# Shaping a Minibinder Against a DUF192 Domain

A tryptophan in a loop lay at the centre of the modelled binding site on the target, a DUF192 domain-containing protein from Prosthecochloris. Every structure and effect on binding described here was predicted by computation rather than measured.

Target sequence: MSKTLPAFLLFLTSLFSEPHPVQCCDQKPSDEYEQWTIIASGDTLDVEVPLHEEGRSKGLMWRNKLGADEGMLFIFMNPGQLKFWMKNTFIPLDIAFINKQNIIINIEHMLRINNDSLLYSSDKPAKMALEVNAGWFKTHGVMEGDTLTILKNQGKKQN

Starting minibinder, 63 residues: GYVPLPSEEQMAAALAAARAGMGEEEFKRFMKRFPALDPDMSEEDRDIKLSQLYLMAKEKLNQ

Computed backbone of the complex, before any changes:
């Protein structure tokens, strides 16, 4: 008996079951990333910035390594309560949730690798989130309430 | 990574596309993996299950 299905799911399955006329593959620019630079307490992070939701959901999944001063910056159109997990993620990470004034709201330690049952949330509406190797914020003296400098498209390397 | 919490519209679109891509019989089996949400479930557990359904539906979009 599926009457216990929420109206939301019943709505999804009964009202508009029409398939979308979608051409495969041409409409999925899910692999676009930019390289930015973050300055936190005078120390530099080189960050990947996924431009699309698919990249944000993928995050650092399946990576076996993240360079010591590297990370991923997640940017959202509007501030909101963000939720993150360690699904398919094998590198221990810390995350900072960041408001629209570039101020760190809260930092969480995401040490239960490969886990999709524990969510890490921003304490207040956040516009961004920054994932780094576990311990990076502490080692560099970066704390809740600190302001970050975020430099768009500054990730070009000088060799 | 980010845990997407889809709107009703986003979920409907993802499920419709998955249904179209996998066919009715396989879609029924796919949906059986997601039993009715328990009304006593915490909001966090509900969000987890909805996000998991959404992501699995998008993965099945082998458009």
């Amino acid at each position: 008996m599926s009457k216990t299905l929420p109206a939301f799911l019943l709505f999804l399955t009964s009202l508009f079951s029409e398939p979308h006329p979608v051409q495969c593959c041409d409409q999925k620019p899910s692999d676009e990333y930019e390289q930015w630079t973050i300055i936190a307490s005078g120390d530099t992070l080189d960050v990947e910035v996924p431009l699309h939701e698919e990249g944000r959901s993928k995050g650092l999944m399946w990576r076996n390594k993240l360079g010591a001063d590297e990370g991923m910056l997640f940017i959202f159109m509007n501030p909101g309560q963000l939720k993150f997990w360690m699904k398919n993620t094998f590198i221990p990470l810390d995350i900072a949730f960041i408001n629209k004034q570039n101020i760190i709201i809260n930092i969480e330690h995401m040490l239960r690798i490969n886990n999709d049952s524990l969510l890490y949330s921003s304490d207040k509406p956040a516009k961004m989130a920054l994932e780094v190797n576990a311990g990076w914020f502490k080692t560099h003296g970066v704390m809740e309430g600190d302001t970050l400098t975020i430099l768009k498209n500054q990730g070009k390397k000088q060799n | 990574g980010y845990v997407p919490l889809p709107s009703e519209e986003q979920m409907a679109a993802a499920l419709a596309a998955a249904r179209a891509g996998m066919g009715e019989e396989e879609f029924k089996r796919f949906m059986k993996r997601f039993p009715a949400l328990d009304p006593d479930m915490s909001e966090e557990d509900r969000d987890i299950k909805l996000s998991q359904l959404y992501l699995m539906a998008k993965e099945k979009l082998n458009q």

Initially, binder residues Gly1, Tyr2 and Val3 made main-chain hydrogen bonds with target Trp85, Arg56 and Lys83, respectively. From the binder's third helix, Gln52 and Leu55 also lay against Trp85.

## The second and third helices

The first variant changed glutamate 44 to aspartate in helix 3, where the glutamate had rested on target Leu119. Of the two designs, the variant was the better predicted binder, and it became the current lead. Asp44 kept that contact and formed a salt bridge with target Lys83. The binder also shifted to reach target Phe11 and Phe16, so the shorter acid may have helped through both charge pairing and repositioning.

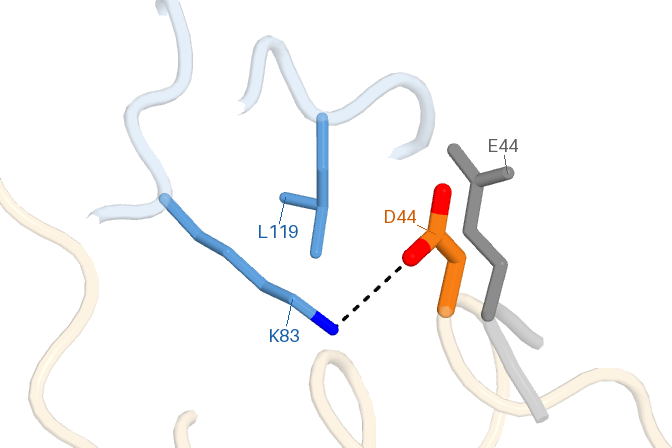
Glutamate 44 to aspartate, with the old side chain gray, the new one orange, and target Lys83 and Leu119 blue. Here and below, any dashes link polar atoms that lie close in one sampled model; the description keeps to bonds found in a majority of the models.

Next came glutamate 24 to arginine in helix 2, alanine 36 to glycine in a loop, and methionine 56 to isoleucine in helix 3. Only the alanine had a steady partner, target Leu9. The variant likely ranked above the current lead as a binder, and all three changes were kept. In a shifted pose, Arg24 paired with the charge and backbone of target Asp116, Ile56 met target Lys83, and Gly36 had no lasting contact. Arginine plausibly suited the acidic partner, but no change was tested alone.

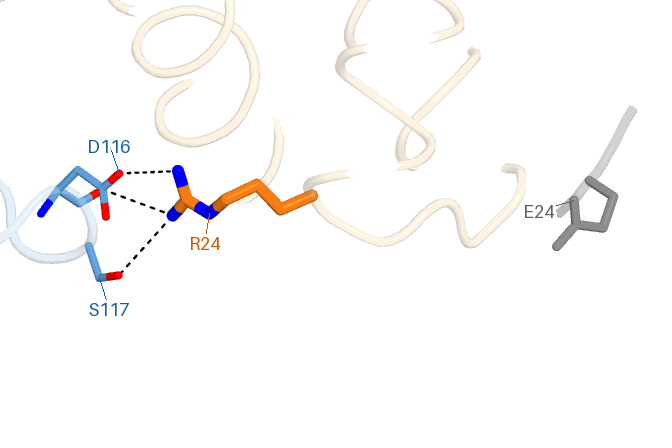
Glutamate 24 to arginine near target Asp116 and Ser117, with the old binder laid onto the new pose.

## Around target Trp85 and its flanking lysines

Glycine 1, whose backbone bonded to target Trp85 and Glu131, was changed to tryptophan. The predicted hold on the target became far looser. No reliable pose emerged; a bulky indole probably could not fit where glycine had approached so closely.

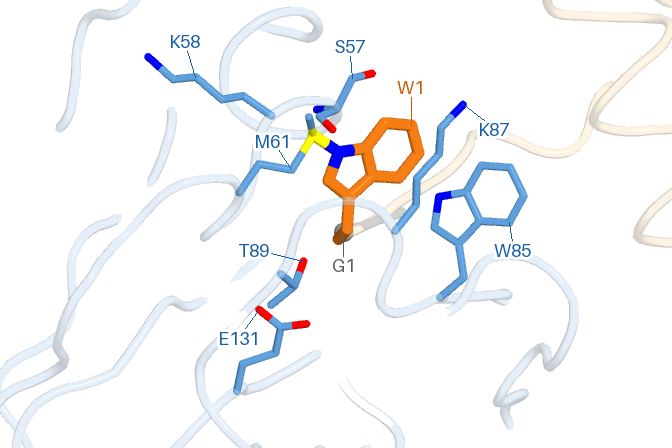
Glycine 1 to tryptophan among target residues including Met61, Trp85, Lys87 and Glu131.

Changing glutamine 52 to methionine replaced a helix 3 residue that touched target Trp85 and hydrogen-bonded to target Ser57. Of the two, the current lead was predicted to bind far better. Met52 still touched Trp85, but lacked the amide for the hydrogen bond. That loss may have mattered, along with lost contacts from binder Val3 to target Leu119 and binder Ser51 to target Lys87.

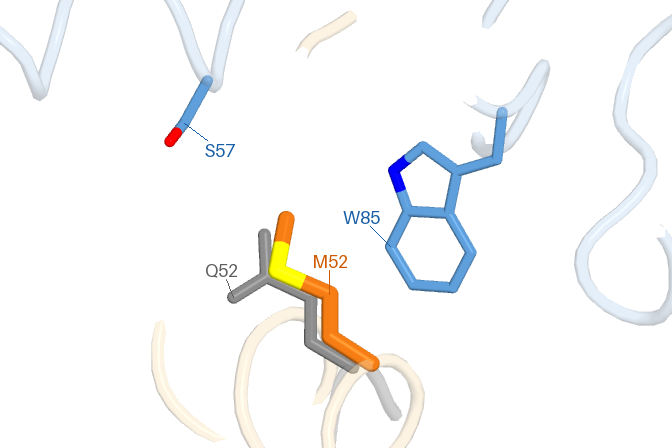
Glutamine 52 to methionine beside target Ser57 and Trp85.

Farther along helix 3, glutamate 59 to lysine reversed a charge that had paired with target Lys83. This variant likely ranked alongside the current lead as a binder and was not adopted. Lys59 settled against target Leu119, perhaps offsetting the loss of both the salt bridge and binder Ile56's contact with Lys83.

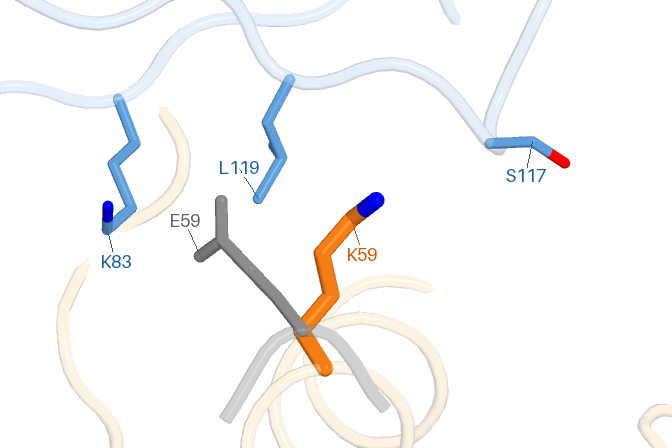
Glutamate 59 to lysine with target Lys83, Ser117 and Leu119.

Isoleucine 48, then lying against target Met61, Trp62 and Lys87, was changed to glutamine. The modelled hold tightened, and this variant became the current lead. From helix 3, Gln48 contacted target Trp85 and Lys87 and hydrogen-bonded to the latter. An amide able to both pack and bond apparently outweighed the loss of binder Asp47's and Ser51's contacts with Lys87, and of binder Gly1's bond to target Glu131.

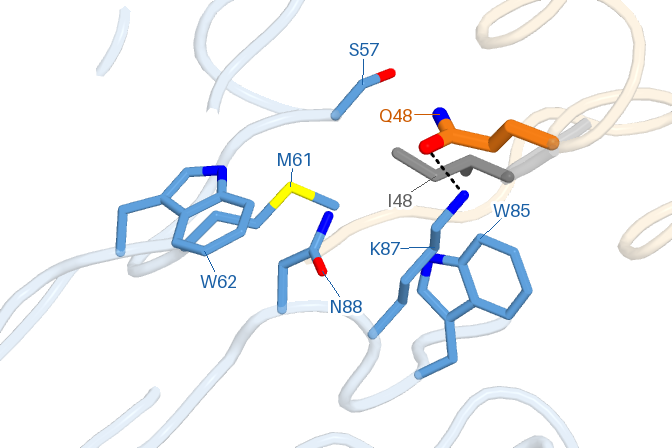
Isoleucine 48 to glutamine among target residues including Met61, Trp62, Trp85 and Lys87.

## The amino terminus and the helical scaffold

Methionine 11 to leucine altered a helix 1 position with no stable target contact. The current lead was by far the better predicted binder of the pair, and the variant could not be placed reliably. The contacts did not explain this, although a branched side chain might have disturbed the binder's own packing.

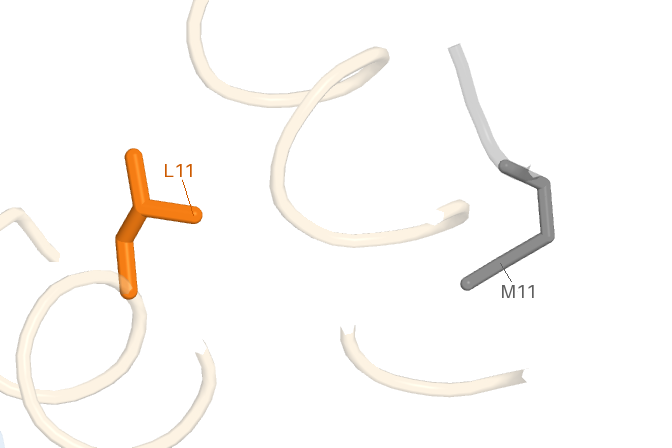
Methionine 11 to leucine, overlaid on the earlier pose, with no target residue near enough to draw.

Valine 3 to alanine trimmed a side chain nestled among target Lys83, Phe84, Trp85 and Leu119. The variant was predicted to rank far below the current lead. Its pose was uncertain, suggesting that valine's branched hydrocarbon helped anchor the amino terminus.

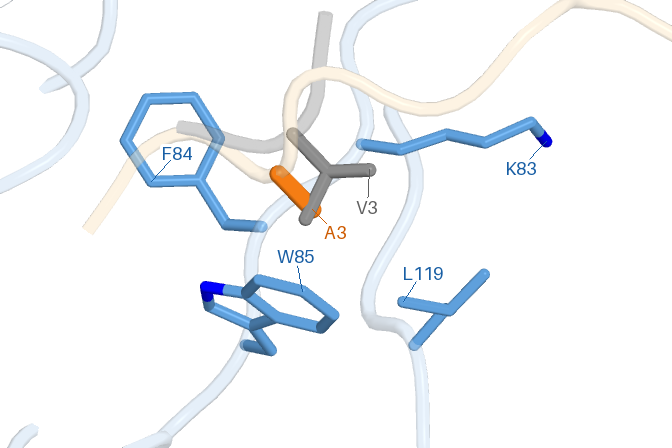
Valine 3 to alanine among target Lys83, Phe84, Trp85 and Leu119.

A helix 3 variant combined aspartate 44 to proline, glutamine 48 to tryptophan and lysine 49 to glutamate. Of these residues, only Gln48 now steadily engaged the target, at Trp85 and Lys87. The computed hold was far looser, with no dependable pose. Proline can distort a helix, tryptophan removed the amide, and glutamate reversed a charge; any could have contributed.

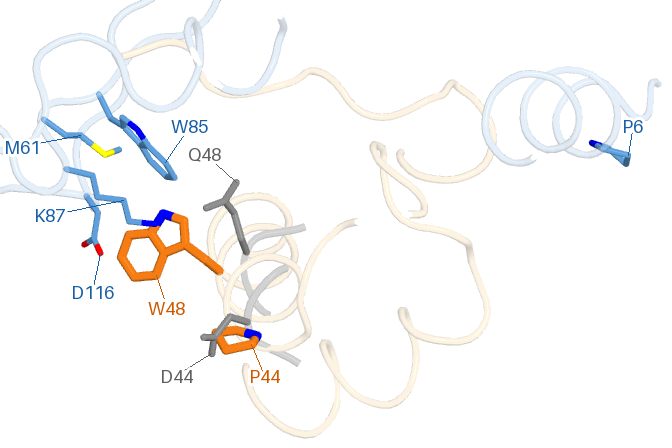
Glutamine 48 to tryptophan and aspartate 44 to proline, with target Pro6, Met61, Trp85, Lys87 and Asp116.

Another combined leucine 5 to serine, arginine 24 to histidine and aspartate 45 to asparagine. Leu5, in the terminal loop, had grazed target Gln81, Arg24 had gripped target Asp116, and Asp45 in helix 3 had no regular partner. Between the two designs, prediction favored the current lead. Ser5 still grazed Gln81 and Asn45 remained unengaged, while His24 lost Asp116. The shorter, mostly neutral histidine was a plausible but unisolated cause.

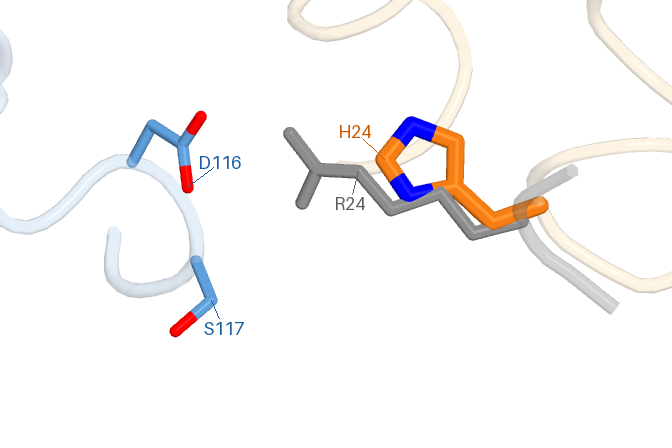
Arginine 24 to histidine near target Asp116 and Ser117.

Valine 3 to alanine was then combined with aspartate 44 to glutamate and leucine 55 to lysine. Val3 had occupied its niche by target Phe84, Asp44 had no steady contact, and Leu55 had covered target Trp85, Ser117 and Leu119. The variant likely ranked far below the current lead as a binder. Ala3 kept its backbone bond but stopped packing against target Lys83 and Leu119, and neither Glu44 nor Lys55 held a partner. The pose shifted, separating binder Arg24 from target Asp116. Reduced hydrophobic packing probably contributed.

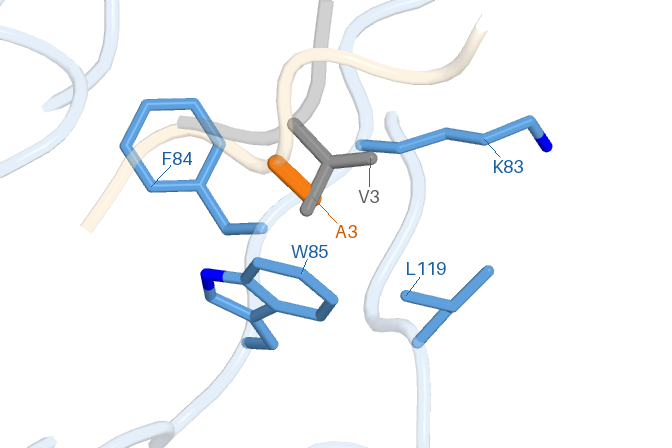
Valine 3 to alanine in the combined variant, with target Lys83, Phe84, Trp85 and Leu119.

Aspartate 45 to serine changed a helix 3 residue that made no lasting contact with the target. The expected hold became far looser, and the binder's placement was unresolved. The interface contacts offered no explanation.

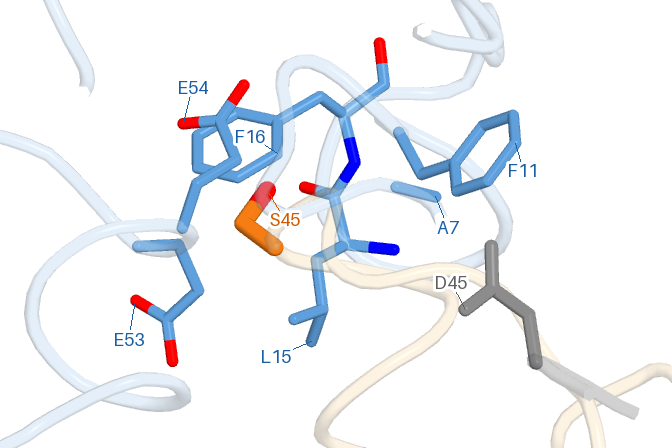
Aspartate 45 to serine, overlaid on the earlier pose, with target residues including Phe11, Phe16, Glu53 and Glu54.

Aspartate 38 to glutamine altered a binder loop residue that likewise lacked a steady target partner. Of the two, the current lead was the much stronger predicted binder. The variant had no trustworthy pose, possibly because aspartate had helped shape the loop, though the contacts revealed no cause.

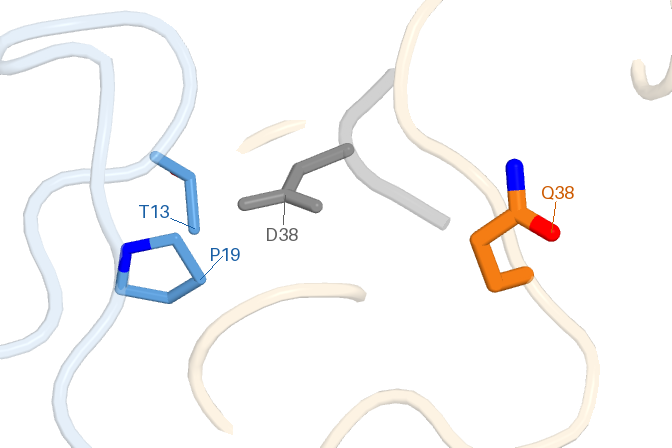
Aspartate 38 to glutamine, overlaid on the earlier pose, with target Thr13 and Pro19.

## The aromatic patch and the rim at target Lys83

Tyrosine 2, which lay against target Arg56, Phe76 and Phe84, was changed to glutamate. The variant was expected to rank far below the current lead and found no convincing pose. Even with an arginine nearby, a carboxylate was probably a poor substitute for a ring beside the phenylalanines.

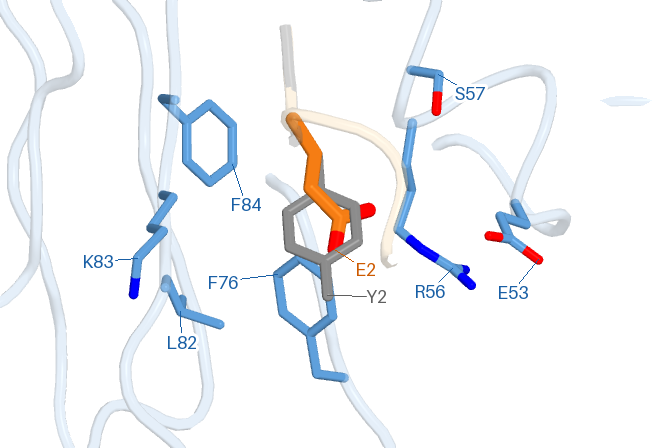
Tyrosine 2 to glutamate among target residues including Arg56, Phe76 and Phe84.

Isoleucine 56 to tryptophan enlarged a helix 3 side chain that touched target Lys83. The predicted grip loosened greatly, leaving no reliable placement. Since methionine and isoleucine had both been accommodated here, the rigid indole may have been too large.

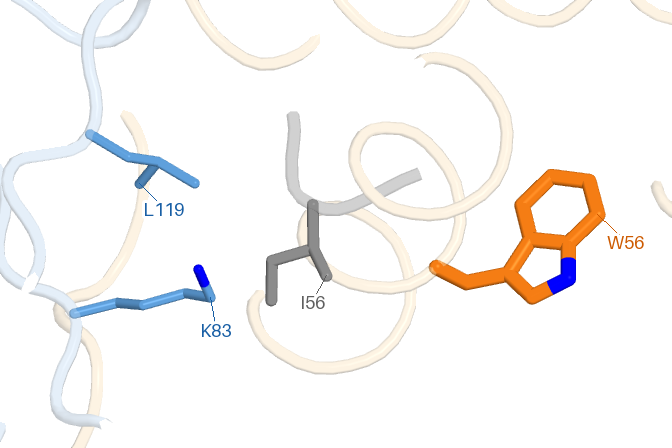
Isoleucine 56 to tryptophan, overlaid on the earlier pose, with target Lys83 and Leu119.

Arginine 24 to asparagine, aspartate 38 to phenylalanine and glutamate 59 to tryptophan came together. Arg24 and Glu59 had formed salt bridges with target Asp116 and Lys83, respectively, while Asp38 had no steady partner. The current lead was predicted to be much the better binder. The variant's pose was uncertain; removing the charge pairs may have hurt, but position 38 had also been sensitive alone.

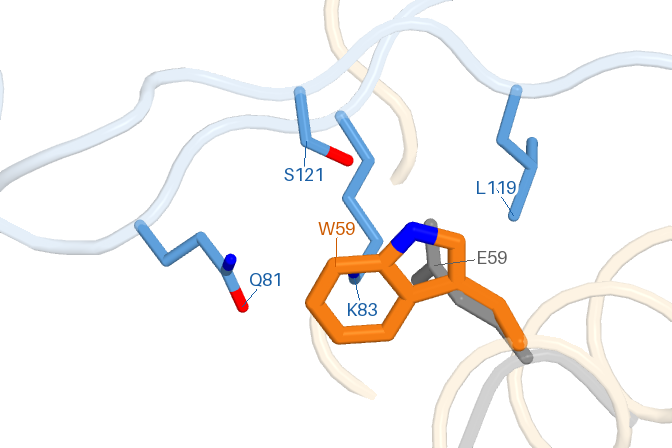
Glutamate 59 to tryptophan, overlaid on the earlier pose, with target Gln81, Lys83, Leu119 and Ser121.

Arginine 24 to serine was combined with serine 42 to isoleucine and serine 51 to tyrosine. Arg24 had paired with target Asp116, Ser42 sat unengaged in a loop, and Ser51 in helix 3 touched target Trp85. This design likely ranked far below the current lead as a binder, and it could not be positioned with confidence. A lost salt bridge and crowding at Trp85 were both possible causes.

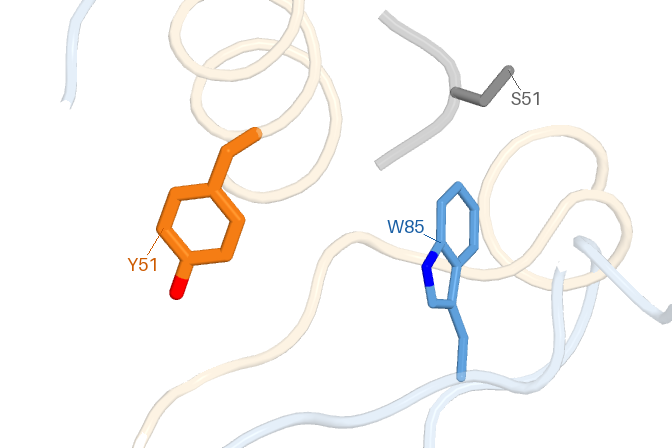
Serine 51 to tyrosine, overlaid on the earlier pose, beside target Trp85.

Glutamate 59 to lysine was tried again, now with Gln48 in the binder and the glutamate still paired with target Lys83. The modelled hold became far looser. Lys59 hydrogen-bonded to target Ser121 and did not settle on target Leu119 as before. The cost of losing the salt bridge therefore seemed to depend on background, perhaps because the compensating packing was absent here.

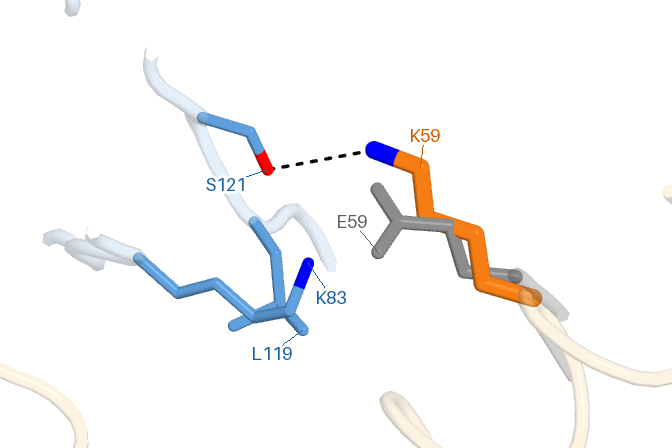
Glutamate 59 to lysine with target Lys83, Leu119 and Ser121.

## The interface as a whole

The best design carried Arg24, Gly36, Asp44, Gln48 and Ile56. It was predicted to bind far better than the starting design, with a confidently modelled interface.

Final sequence: GYVPLPSEEQMAAALAAARAGMGREEFKRFMKRFPGLDPDMSEDDRDQKLSQLYLIAKEKLNQ

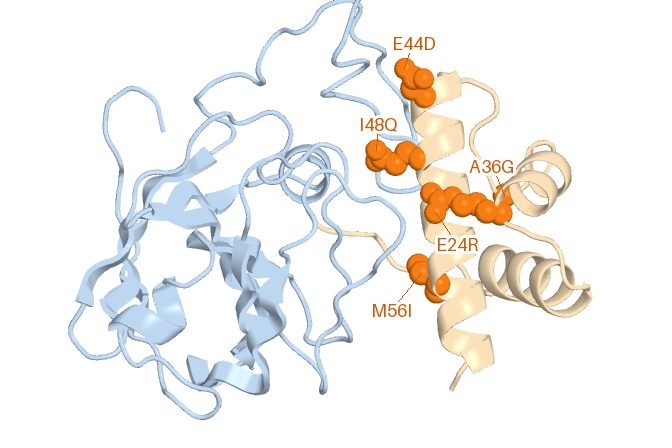
The final complex, with the target pale blue, the binder pale orange, and side chains that differ from the start as orange spheres.

The predictions favored a binder whose amino terminus bonded to the target's backbone, with tiny glycine at position 1, an aromatic ring at 2 against target Phe76 and Phe84, and a branched hydrophobic residue at 3. Around target Trp85, they favored glutamines at binder positions 48 and 52 and, on evidence from combined changes only, a small residue at 51 and a hydrophobic one at 55. At the edges, the preferred design offered arginine at 24 to target Asp116, and a medium-sized hydrophobic residue at 56 and an acid at 59 to target Lys83.

The predictions argued against tryptophan at binder positions 1 and 56, an acid at 2, a smaller side chain at 3 and methionine at 52. They also favored leaving binder Met11, Asp38 and Asp45 alone: none steadily touched the target, yet a single change at each was very costly.